Side-chain recognition at a loop-rich site on a DUF411 domain-containing protein

This site on a DUF411 domain-containing protein presents a mixed surface, built largely from loops, where methionine side chains lie among exposed backbone groups and charged residues. The chemical problem is to cover the nonpolar parts while compensating any polar groups that lose contact with water. The binder is a helical miniprotein of 92 residues. All structures and binding effects described here are computed estimates, and only experiments could confirm them.

Target sequence: MERAVTRRELLRVGATTVALGTAGCLGSSSGDEWDIEGTLAVTNAQQYSSPGCSCCGKYASYLREQLDTTLGETETEDVTDLKRQHGIPSDLQSCHTLVLDEYVVEGHVPAEVIATMLEEEPAIDGIALPGMPAGSPGMGGTKSDTFTVYKLGGGKTGDVYTEI

Starting binder sequence: SAVDKLLEYIESQRELVRNYLKSKGSEDEEIFKDWLSFILMSAKVRLEEFLRKGLHKLPEETIKESIRRQFRHFPEFSEEFVEKVKDIIVNN

Structure prediction before any mutation:
């Protein structure tokens, strides 16, 4: 992450040199690397996964802390048919599918990206982070590669929504 | 079937999957099992779709290009994987 804005913000505050420690510690010290400030602006949230998917459960635990509403969790024997019904191409799929109000969110997408989508209200049906990248919410390991999040629907399926 | 042979081949490559995850700092056995299960299901679905669309009847280089595209999000697999999958498709 680029820190140029952070330095500028510290200078804008006109703070003492003590502010350097505050900016570094507070901004980076959340208990979960992918937590957002506040909560996602959704009314209904449902996760669909195969039975026995442990990373799916870990993502659900992460996401519940980003929501004010209850996260429904449904295990199904054939998530493949569900993903097809939601228009998720096989090469953009992950282990679980999340439905947040009118949007589909495929995979271990960080809540900050979901929040951006909810705010921007793009003309798409959802977003996907394919596979189960290391360092993504619920997967463990270290993020060493860019996460490419793709668009779903709106005639733009497979276009890049954002990279993080 | 071609599907069965593909799944058997992917199972034979499970240490590549484990080593890939380990290289990313993940040694969680449950995560490894989840990843492998996802690869197996994804491969099954993609090959079934591939065969249903008659794509196995295309020139071999076109088949290989399709395999590279479809499996692009599984970086642990190499050109050797692409060749093997193409052979499975052609010889079904």
């Amino acid at each position: 992450m680029e820190r140029a804005v952070t330095r500028r913000e510290l200078l804008r505050v006109g703070a003492t040199t003590v502010a350097l420690g505050t900016a570094g510690c507070l901004g980076s010290s959340s208990g979960d690397e992918w937590d957002i400030e506040g909560t996602l602006a959704v009314t209904n949230a449902q996760q669909y996964s195969s039975p026995g998917c442990s990373c799916c459960g870990k993502y659900a635990s992460y996401l519940r802390e980003q929501l004010d509403t209850t996260l429904g969790e449904t295990e199904t024997e054939d998530v493949t048919d569900l993903k097809r019904q939601h228009g998720i191409p096989s090469d953009l799929q992950s282990c679980h599918t999340l439905v947040l109000d009118e949007y589909v969110v495929e995979g271990h997408v960080p809540a900050e990206v979901i929040a951006t989508m909810l705010e921007e209200e793009p003309a798409i049906d959802g977003i996907a982070l394919p596979g189960m990248p290391a360092g993504s919410p619920g997967m463990g390991g270290t993020k060493s590669d860019t996460f490419t999040v793709y668009k779903l629907g709106g005639g733009k399926t497979g276009d890049v929504y954002t990279e993080i | 079937s071609a599907v069965d042979k593909l799944l058997e081949y992917i199972e034979s490559q499970r240490e590549l999957v484990r080593n890939y995850l380990k290289s990313k700092g993940s040694e969680d056995e449950e995560i490894f099992k989840d990843w492998l299960s996802f690869i197996l299901m994804s491969a099954k679905v993609r090959l079934e779709e591939f065969l249903r669309k008659g794509l196995h009847k295309l020139p071999e280089e076109t088949i290989k290009e399709s395999i590279r595209r479809q499996f692009r999000h599984f970086p642990e697999f190499s050109e050797e994987f692409v060749e093997k999958v193409k052979d499975i498709i052609v010889n079904n």

The starting binder lays its second helix across the site, with further contacts from its first helix and its loops. Each round makes one mutation in the best design so far and compares the variant with that design. A mutation is carried forward only where stated.

Round 1. Asp34Phe replaces a residue of the binder's second helix that lies against target Cys53, Ser54 and Cys55 and hydrogen-bonds to the backbone of the latter two. The variant ranks far lower and has no reliable modelled pose. A phenyl ring cannot reproduce the carboxylate's hydrogen bonds, and its bulk probably adds to the penalty.

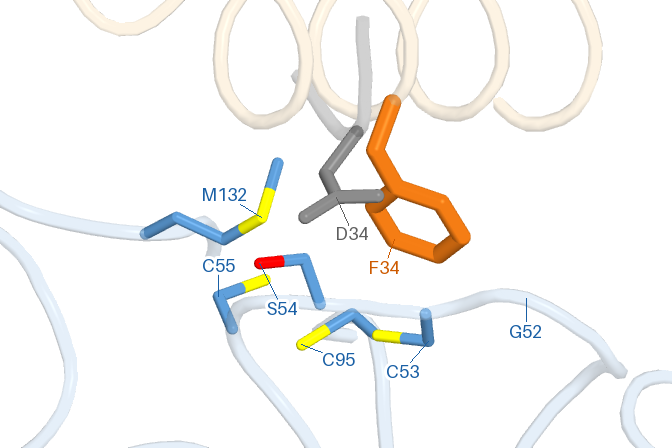
Asp34Phe, with the old side chain in gray, the new one in orange, and target residues including Cys53, Ser54 and Cys55 in blue. These views use one predicted model apiece and draw its polar contacts as dashes; the text goes by what most predictions agree on, which may be fewer bonds.

Round 2. Phe38Gly removes a ring, one helical turn further along, that rests on target Gln93, Ser94, Gly131 and Met132. The mutation is predicted to diminish binding greatly, and the binder's placement becomes uncertain. Glycine probably leaves this patch uncovered and may also loosen the helix.

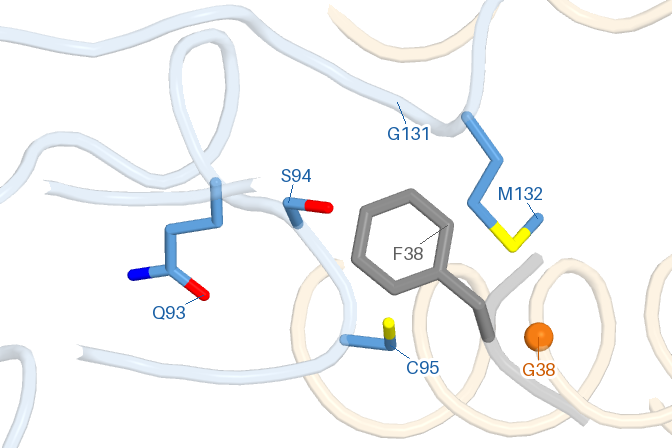
Phe38Gly beside target Gln93, Ser94, Gly131 and Met132.

Round 3. Asp34Leu exchanges the carboxylate bonded to target Ser54 and Cys55 for a similarly branched hydrocarbon. It ranks far below the starting design, with no dependable pose. Because leucine is much nearer to aspartate in size than phenylalanine is, lost polarity seems a better explanation than bulk alone.

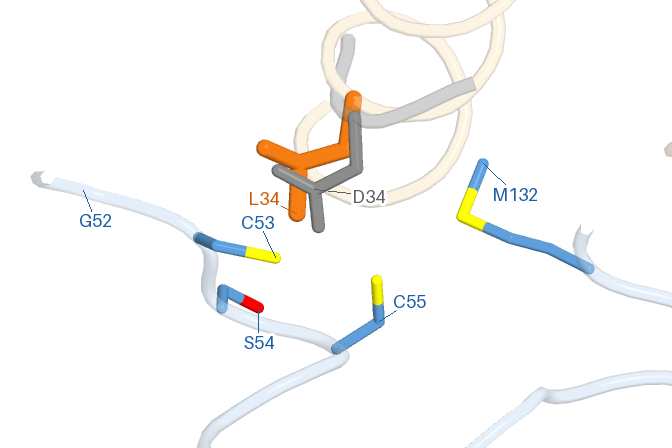
Asp34Leu with target Cys53, Ser54, Cys55 and Met132.

Round 4. Ile31Ser shortens a second-helix side chain that touches target Met139. The ranking hardly moves. Serine finds no lasting partner, binder Asp34 loses a hydrogen bond to target Ser54, and the salt bridge to target Lys58 passes from binder Asp28 to Glu30. The isoleucine contact appears dispensable.

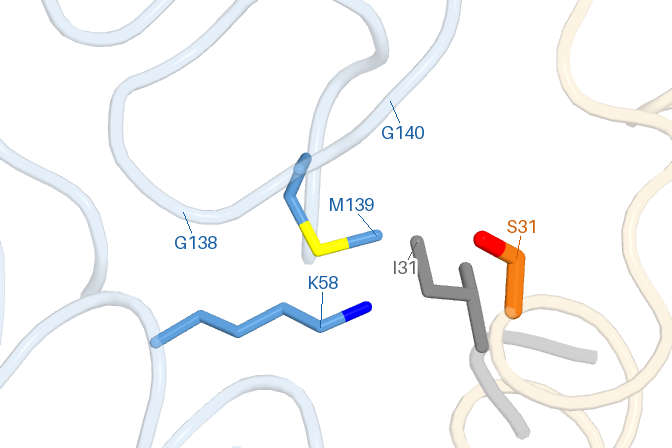
Ile31Ser near target Lys58 and Met139.

Round 5. Asp34His puts an imidazole where aspartate meets the target's Cys53 to Cys55 segment. The variant ranks lower. Histidine lies against Gly52, Cys53 and Ser54 and hydrogen-bonds to the backbone of Gly52 and Ser54, but the bond to Cys55 is gone. A polar ring seems to substitute only partly for aspartate, whose compact, negative group suits the backbone NH groups typically exposed at the start of a helix.

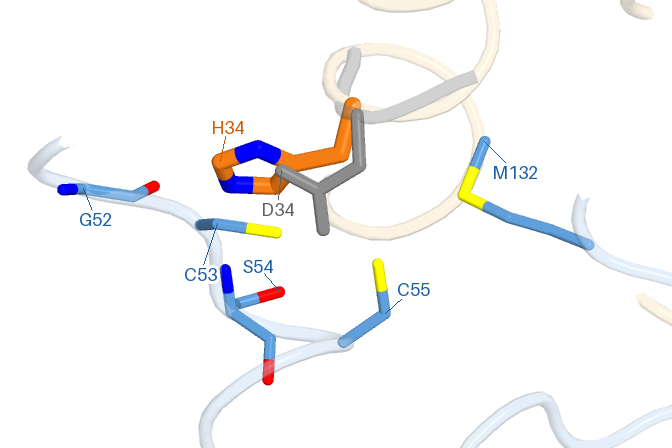
Asp34His against target Gly52, Cys53, Ser54 and Cys55.

Round 6. Phe38Leu trades the ring on target Gln93, Ser94, Gly131 and Met132 for a smaller aliphatic group. This is predicted to boost binding, and the mutation is carried forward. Leucine keeps all those partners except Gln93. Elsewhere, binder Asp34 reaches target Met132, binder Met41 meets target Lys83, and binder Arg69 forms a salt bridge with target Asp91, although Asp34 and Arg46 lose hydrogen bonds to target Ser54 and Ser90, respectively. Leucine may let the helix settle more favorably while still covering the patch.

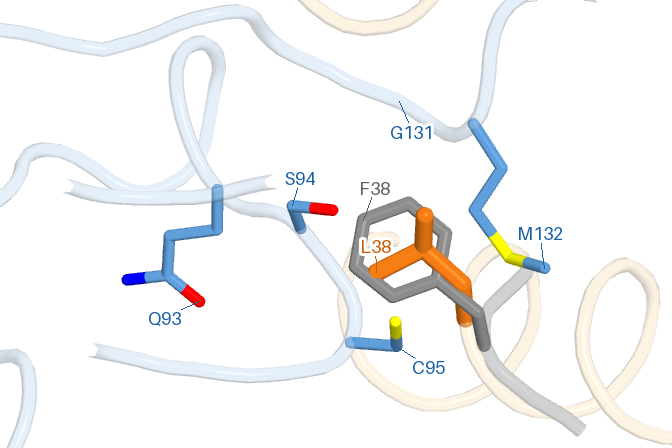
Phe38Leu among target Gln93, Ser94, Gly131 and Met132.

Round 7. Leu38Asn substitutes an amide of similar size for the leucine covering target Ser94, Gly131 and Met132. Predicted binding diminishes sharply. Asparagine retains only Met132, and binder Met41 parts from target Lys83. With size roughly preserved, the result suggests that this position needs a nonpolar surface.

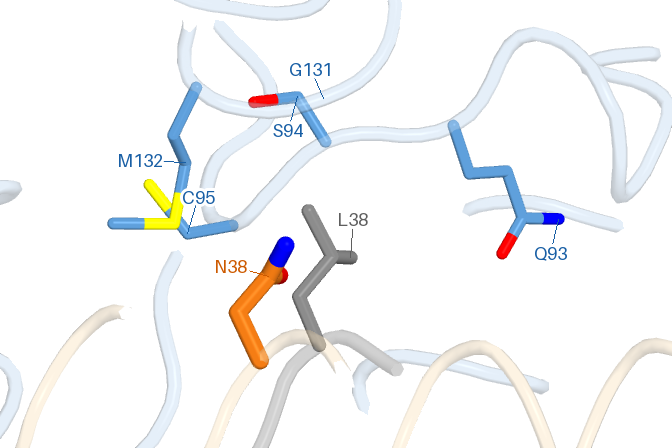
Leu38Asn facing target Ser94, Gly131 and Met132.

Round 8. Gln70Asn removes one methylene from a third-helix residue that hydrogen-bonds to target Ser90 and lies against Ser90 and Asp91. The variant ranks below the best design so far. Asparagine only grazes Asp91, while binder Met41 and Val45 lose their contacts with target Lys83 and Thr80. Since the amide is conserved, reach is the likely issue.

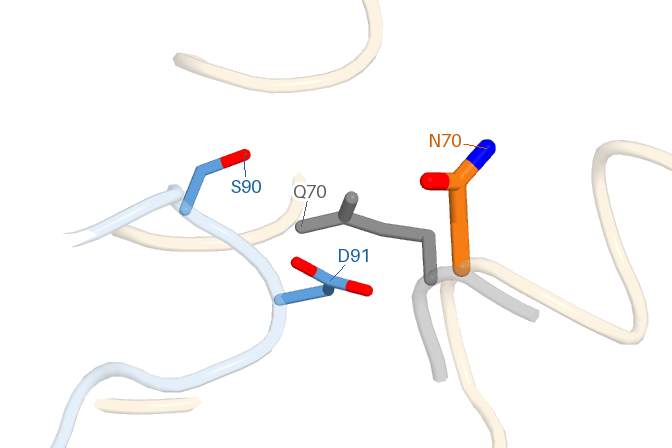
Gln70Asn next to target Ser90 and Asp91.

Round 9. Asp34Phe is now made alongside Leu38, where the aspartate touches target Met132 as well as bonding to the backbone of Ser54 and Cys55. The variant ranks far lower, and no trustworthy arrangement of the complex emerges. The change at position 38 apparently does nothing to relax the need for these hydrogen bonds.

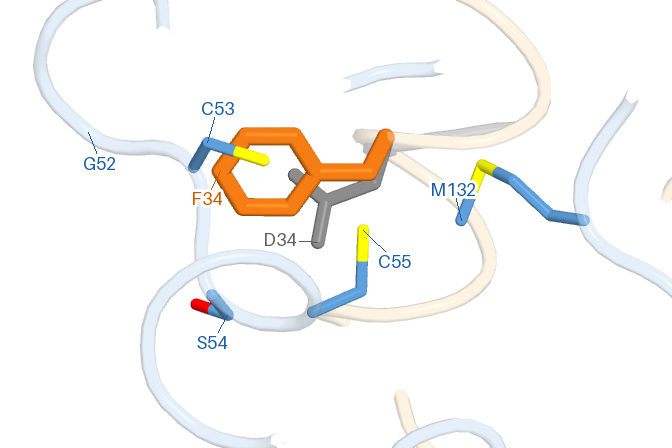
Asp34Phe laid onto the earlier design's pose, with target Cys53, Ser54, Cys55 and Met132.

Round 10. Arg72Phe replaces a binder loop residue that forms a salt bridge with target Asp91. It is predicted to diminish binding markedly. The ring merely brushes Asp91 and Tyr150, and the binder also loses the Arg69 salt bridge, the Gln70 bond to the target's Ser90 backbone and the Val45 contact with target Thr80. Either the lost charge or the disturbance of neighboring contacts could contribute.

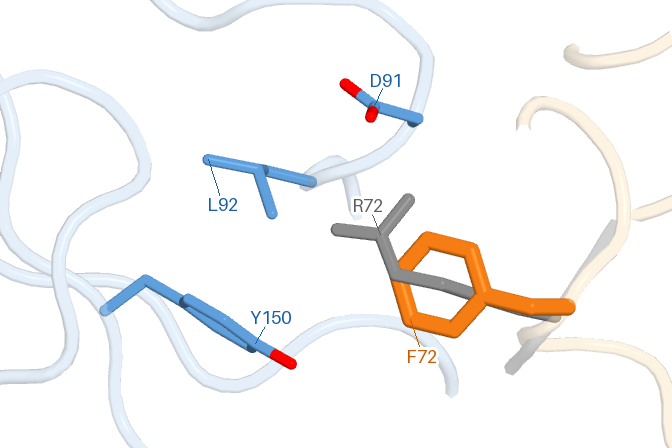
Arg72Phe near target Asp91, Leu92 and Tyr150.

Round 11. Leu38Tyr places a phenol where leucine sits on target Ser94, Gly131 and Met132. The design ranks lower. Tyrosine keeps these partners and adds a hydrogen bond to the Gln93 backbone, but binder Asp34 stops touching target Cys53 and Met132, and binder Met41 leaves target Lys83. As with phenylalanine, a ring here may seat the helix less well, at a cost that extra hydrogen bonding does not repay.

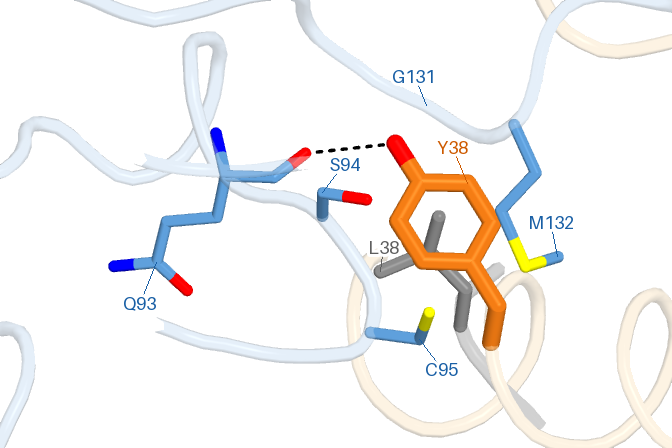
Leu38Tyr with target Gln93, Ser94, Gly131 and Met132.

Round 12. Arg46Trp changes a second-helix residue that by now only skims target Ser90. The variant ranks higher and becomes the best design so far. Tryptophan makes equally little contact with Ser90. Further away, binder Trp35 gains contact with target Gly131 and a hydrogen bond to the Met132 backbone, while binder Gln70 loses its bond to the Ser90 backbone. The local contacts do not explain the gain, which may be indirect.

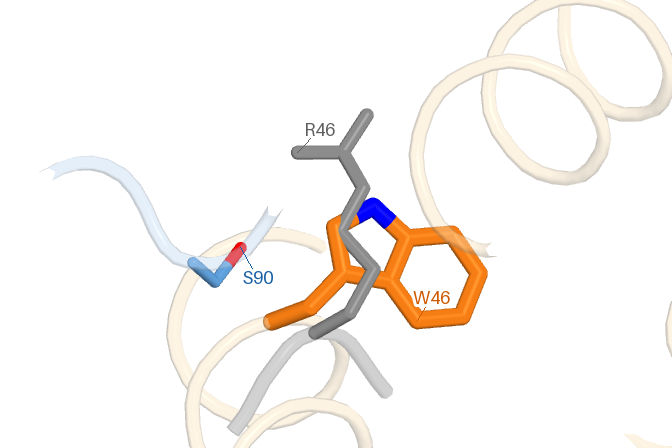
Arg46Trp beside target Ser90.

Round 13. Arg72Val puts a small, branched hydrocarbon in place of the arginine paired with target Asp91. Predicted binding is essentially unchanged. Valine makes no persistent contact with the target, and the rest of the interface holds. This salt bridge thus seems expendable, perhaps because binder Arg69 still pairs with Asp91, and the penalty for phenylalanine more likely reflects its disruption of other contacts.

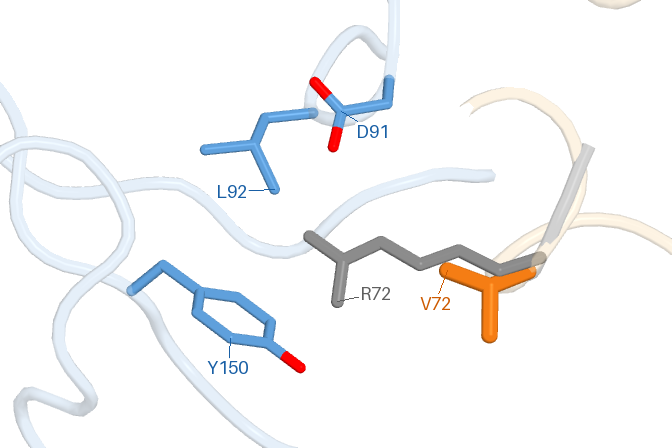
Arg72Val with target Asp91, Leu92 and Tyr150.

Round 14. Trp35Tyr alters a second-helix aromatic residue that lies on target Gly131 and Met132 and hydrogen-bonds to the Met132 backbone. The mutation is predicted to boost binding and is kept. Tyrosine retains only the packing against Met132, while Phe74, in a binder loop, now reaches Gly131. The smaller ring may make room for that loop to approach, outweighing the lost hydrogen bond.

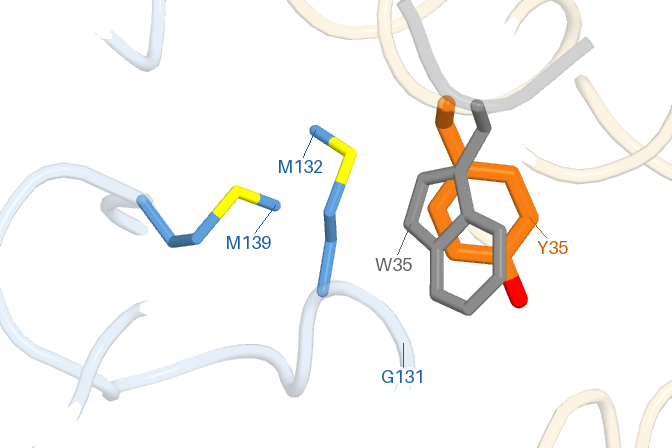
Trp35Tyr near target Gly131, Met132 and Met139.

Round 15. Trp46Tyr exchanges one aromatic residue for another at the glancing contact with target Ser90. The two designs rank about equally, and tryptophan stays. Tyrosine is just as peripheral, although binder Met41 gains contact with target Gln93 and binder Gln70 recovers its bond to the Ser90 backbone. Either ring appears acceptable here.

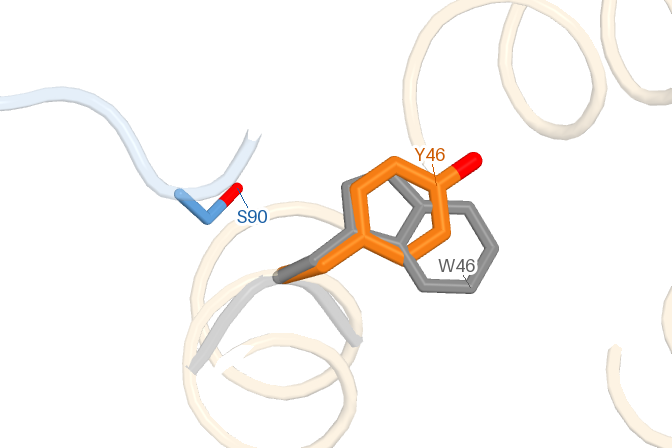
Trp46Tyr alongside target Ser90.

Round 16. His73Leu replaces a binder loop residue resting on target Pro130 and Tyr150. A lower ranking follows. Leucine keeps Pro130 and touches Asp91 but leaves Tyr150, and binder Phe74 loses target Gly131. The flat imidazole probably fits the proline and tyrosine rings better than a branched side chain does.

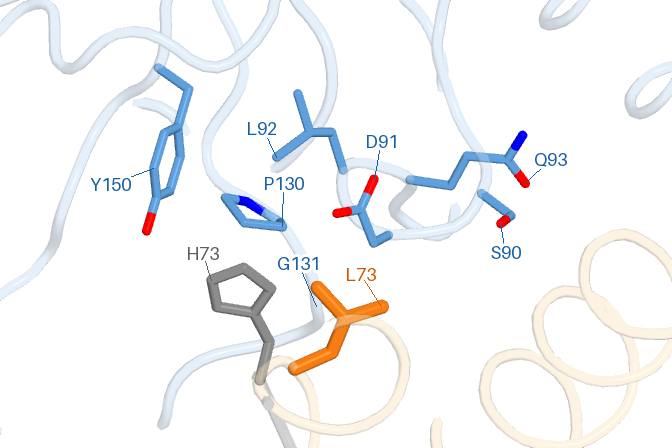
His73Leu among target Asp91, Pro130, Gly131 and Tyr150.

Round 17. Ile31Trp enlarges a side chain that now touches target Lys58 and Met139. The variant ranks about level with the best design so far and is not kept. The indole spreads over target Ala134, Met139, Gly140 and Gly141, and binder Lys33 bonds to the target's Gly52 backbone, but binder Phe74 loses Gly131. Gains and losses may cancel, or this surface may contribute little.

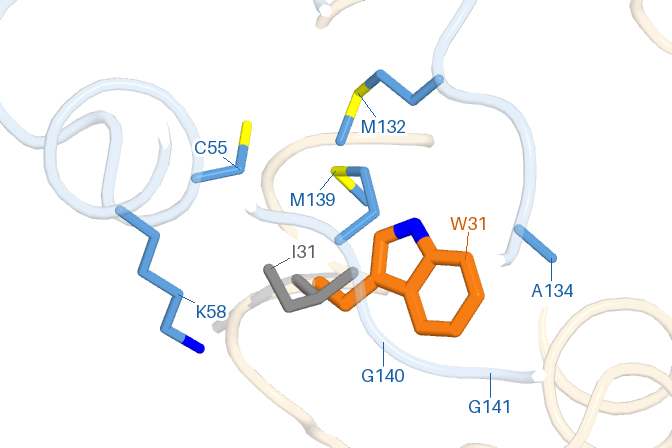
Ile31Trp with target Lys58, Ala134, Met139, Gly140 and Gly141.

Round 18. Ile31Met introduces a flexible, unbranched chain at the same contact with target Lys58 and Met139. There is no appreciable change in predicted binding, so isoleucine remains. Methionine touches only Met139, while binder Glu30 bonds to target Ser54 and binder Met41 meets target Thr80. Together with serine and tryptophan, this suggests a position largely indifferent to side-chain size.

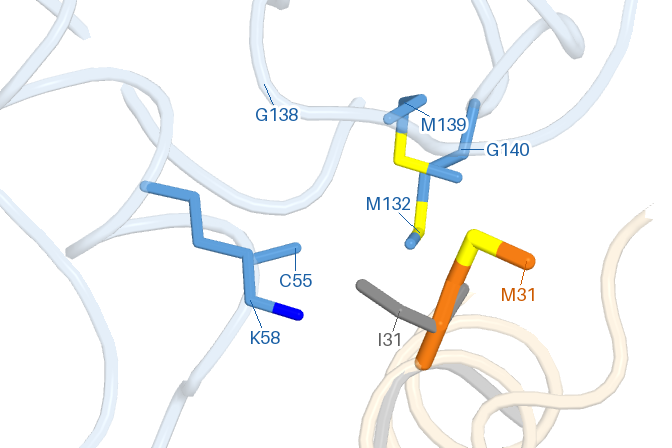
Ile31Met beside target Lys58 and Met139.

The best design overall comes from round 14 and carries Trp35Tyr, Phe38Leu and Arg46Trp. It ranks far higher than the starting design, and its interface is predicted with confidence.

Final binder sequence: SAVDKLLEYIESQRELVRNYLKSKGSEDEEIFKDYLSLILMSAKVWLEEFLRKGLHKLPEETIKESIRRQFRHFPEFSEEFVEKVKDIIVNN

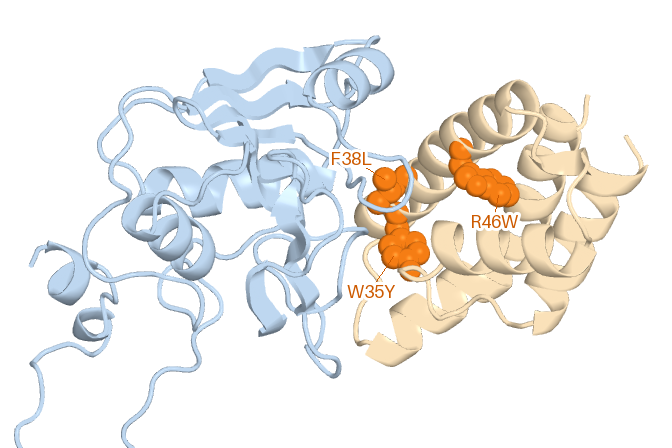
The whole final complex, with the target in pale blue, the binder in pale orange, and the side chains that differ from the start as orange spheres.

The predictions favor an interface centered on the binder's second helix. Position 34 calls for aspartate, hydrogen-bonded to the backbone of target Ser54 and Cys55; histidine ranks lower, and hydrophobic replacements far lower. Position 38 calls for a medium-sized nonpolar side chain against target Ser94, Gly131 and Met132, with leucine ahead of the aromatic residues and well ahead of glycine or asparagine. Nearby, tyrosine is preferred to tryptophan at position 35.

Around this center, the predictions favor the reach of glutamine at binder position 70, toward target Ser90, and histidine at 73, against target Pro130 and Tyr150. An aromatic residue suits position 46, for reasons the contacts leave unclear. Position 31 tolerates very different side chains, and position 72 accepts arginine or valine but disfavors phenylalanine. Binder Lys24 and Arg69 form modelled salt bridges with target Asp145 and Asp91, respectively, though no mutation tests their importance. The changes to avoid are those that upset the match of polarity and size at the center or displace neighboring contacts, since an added hydrogen bond or a broader contact does not by itself boost predicted binding.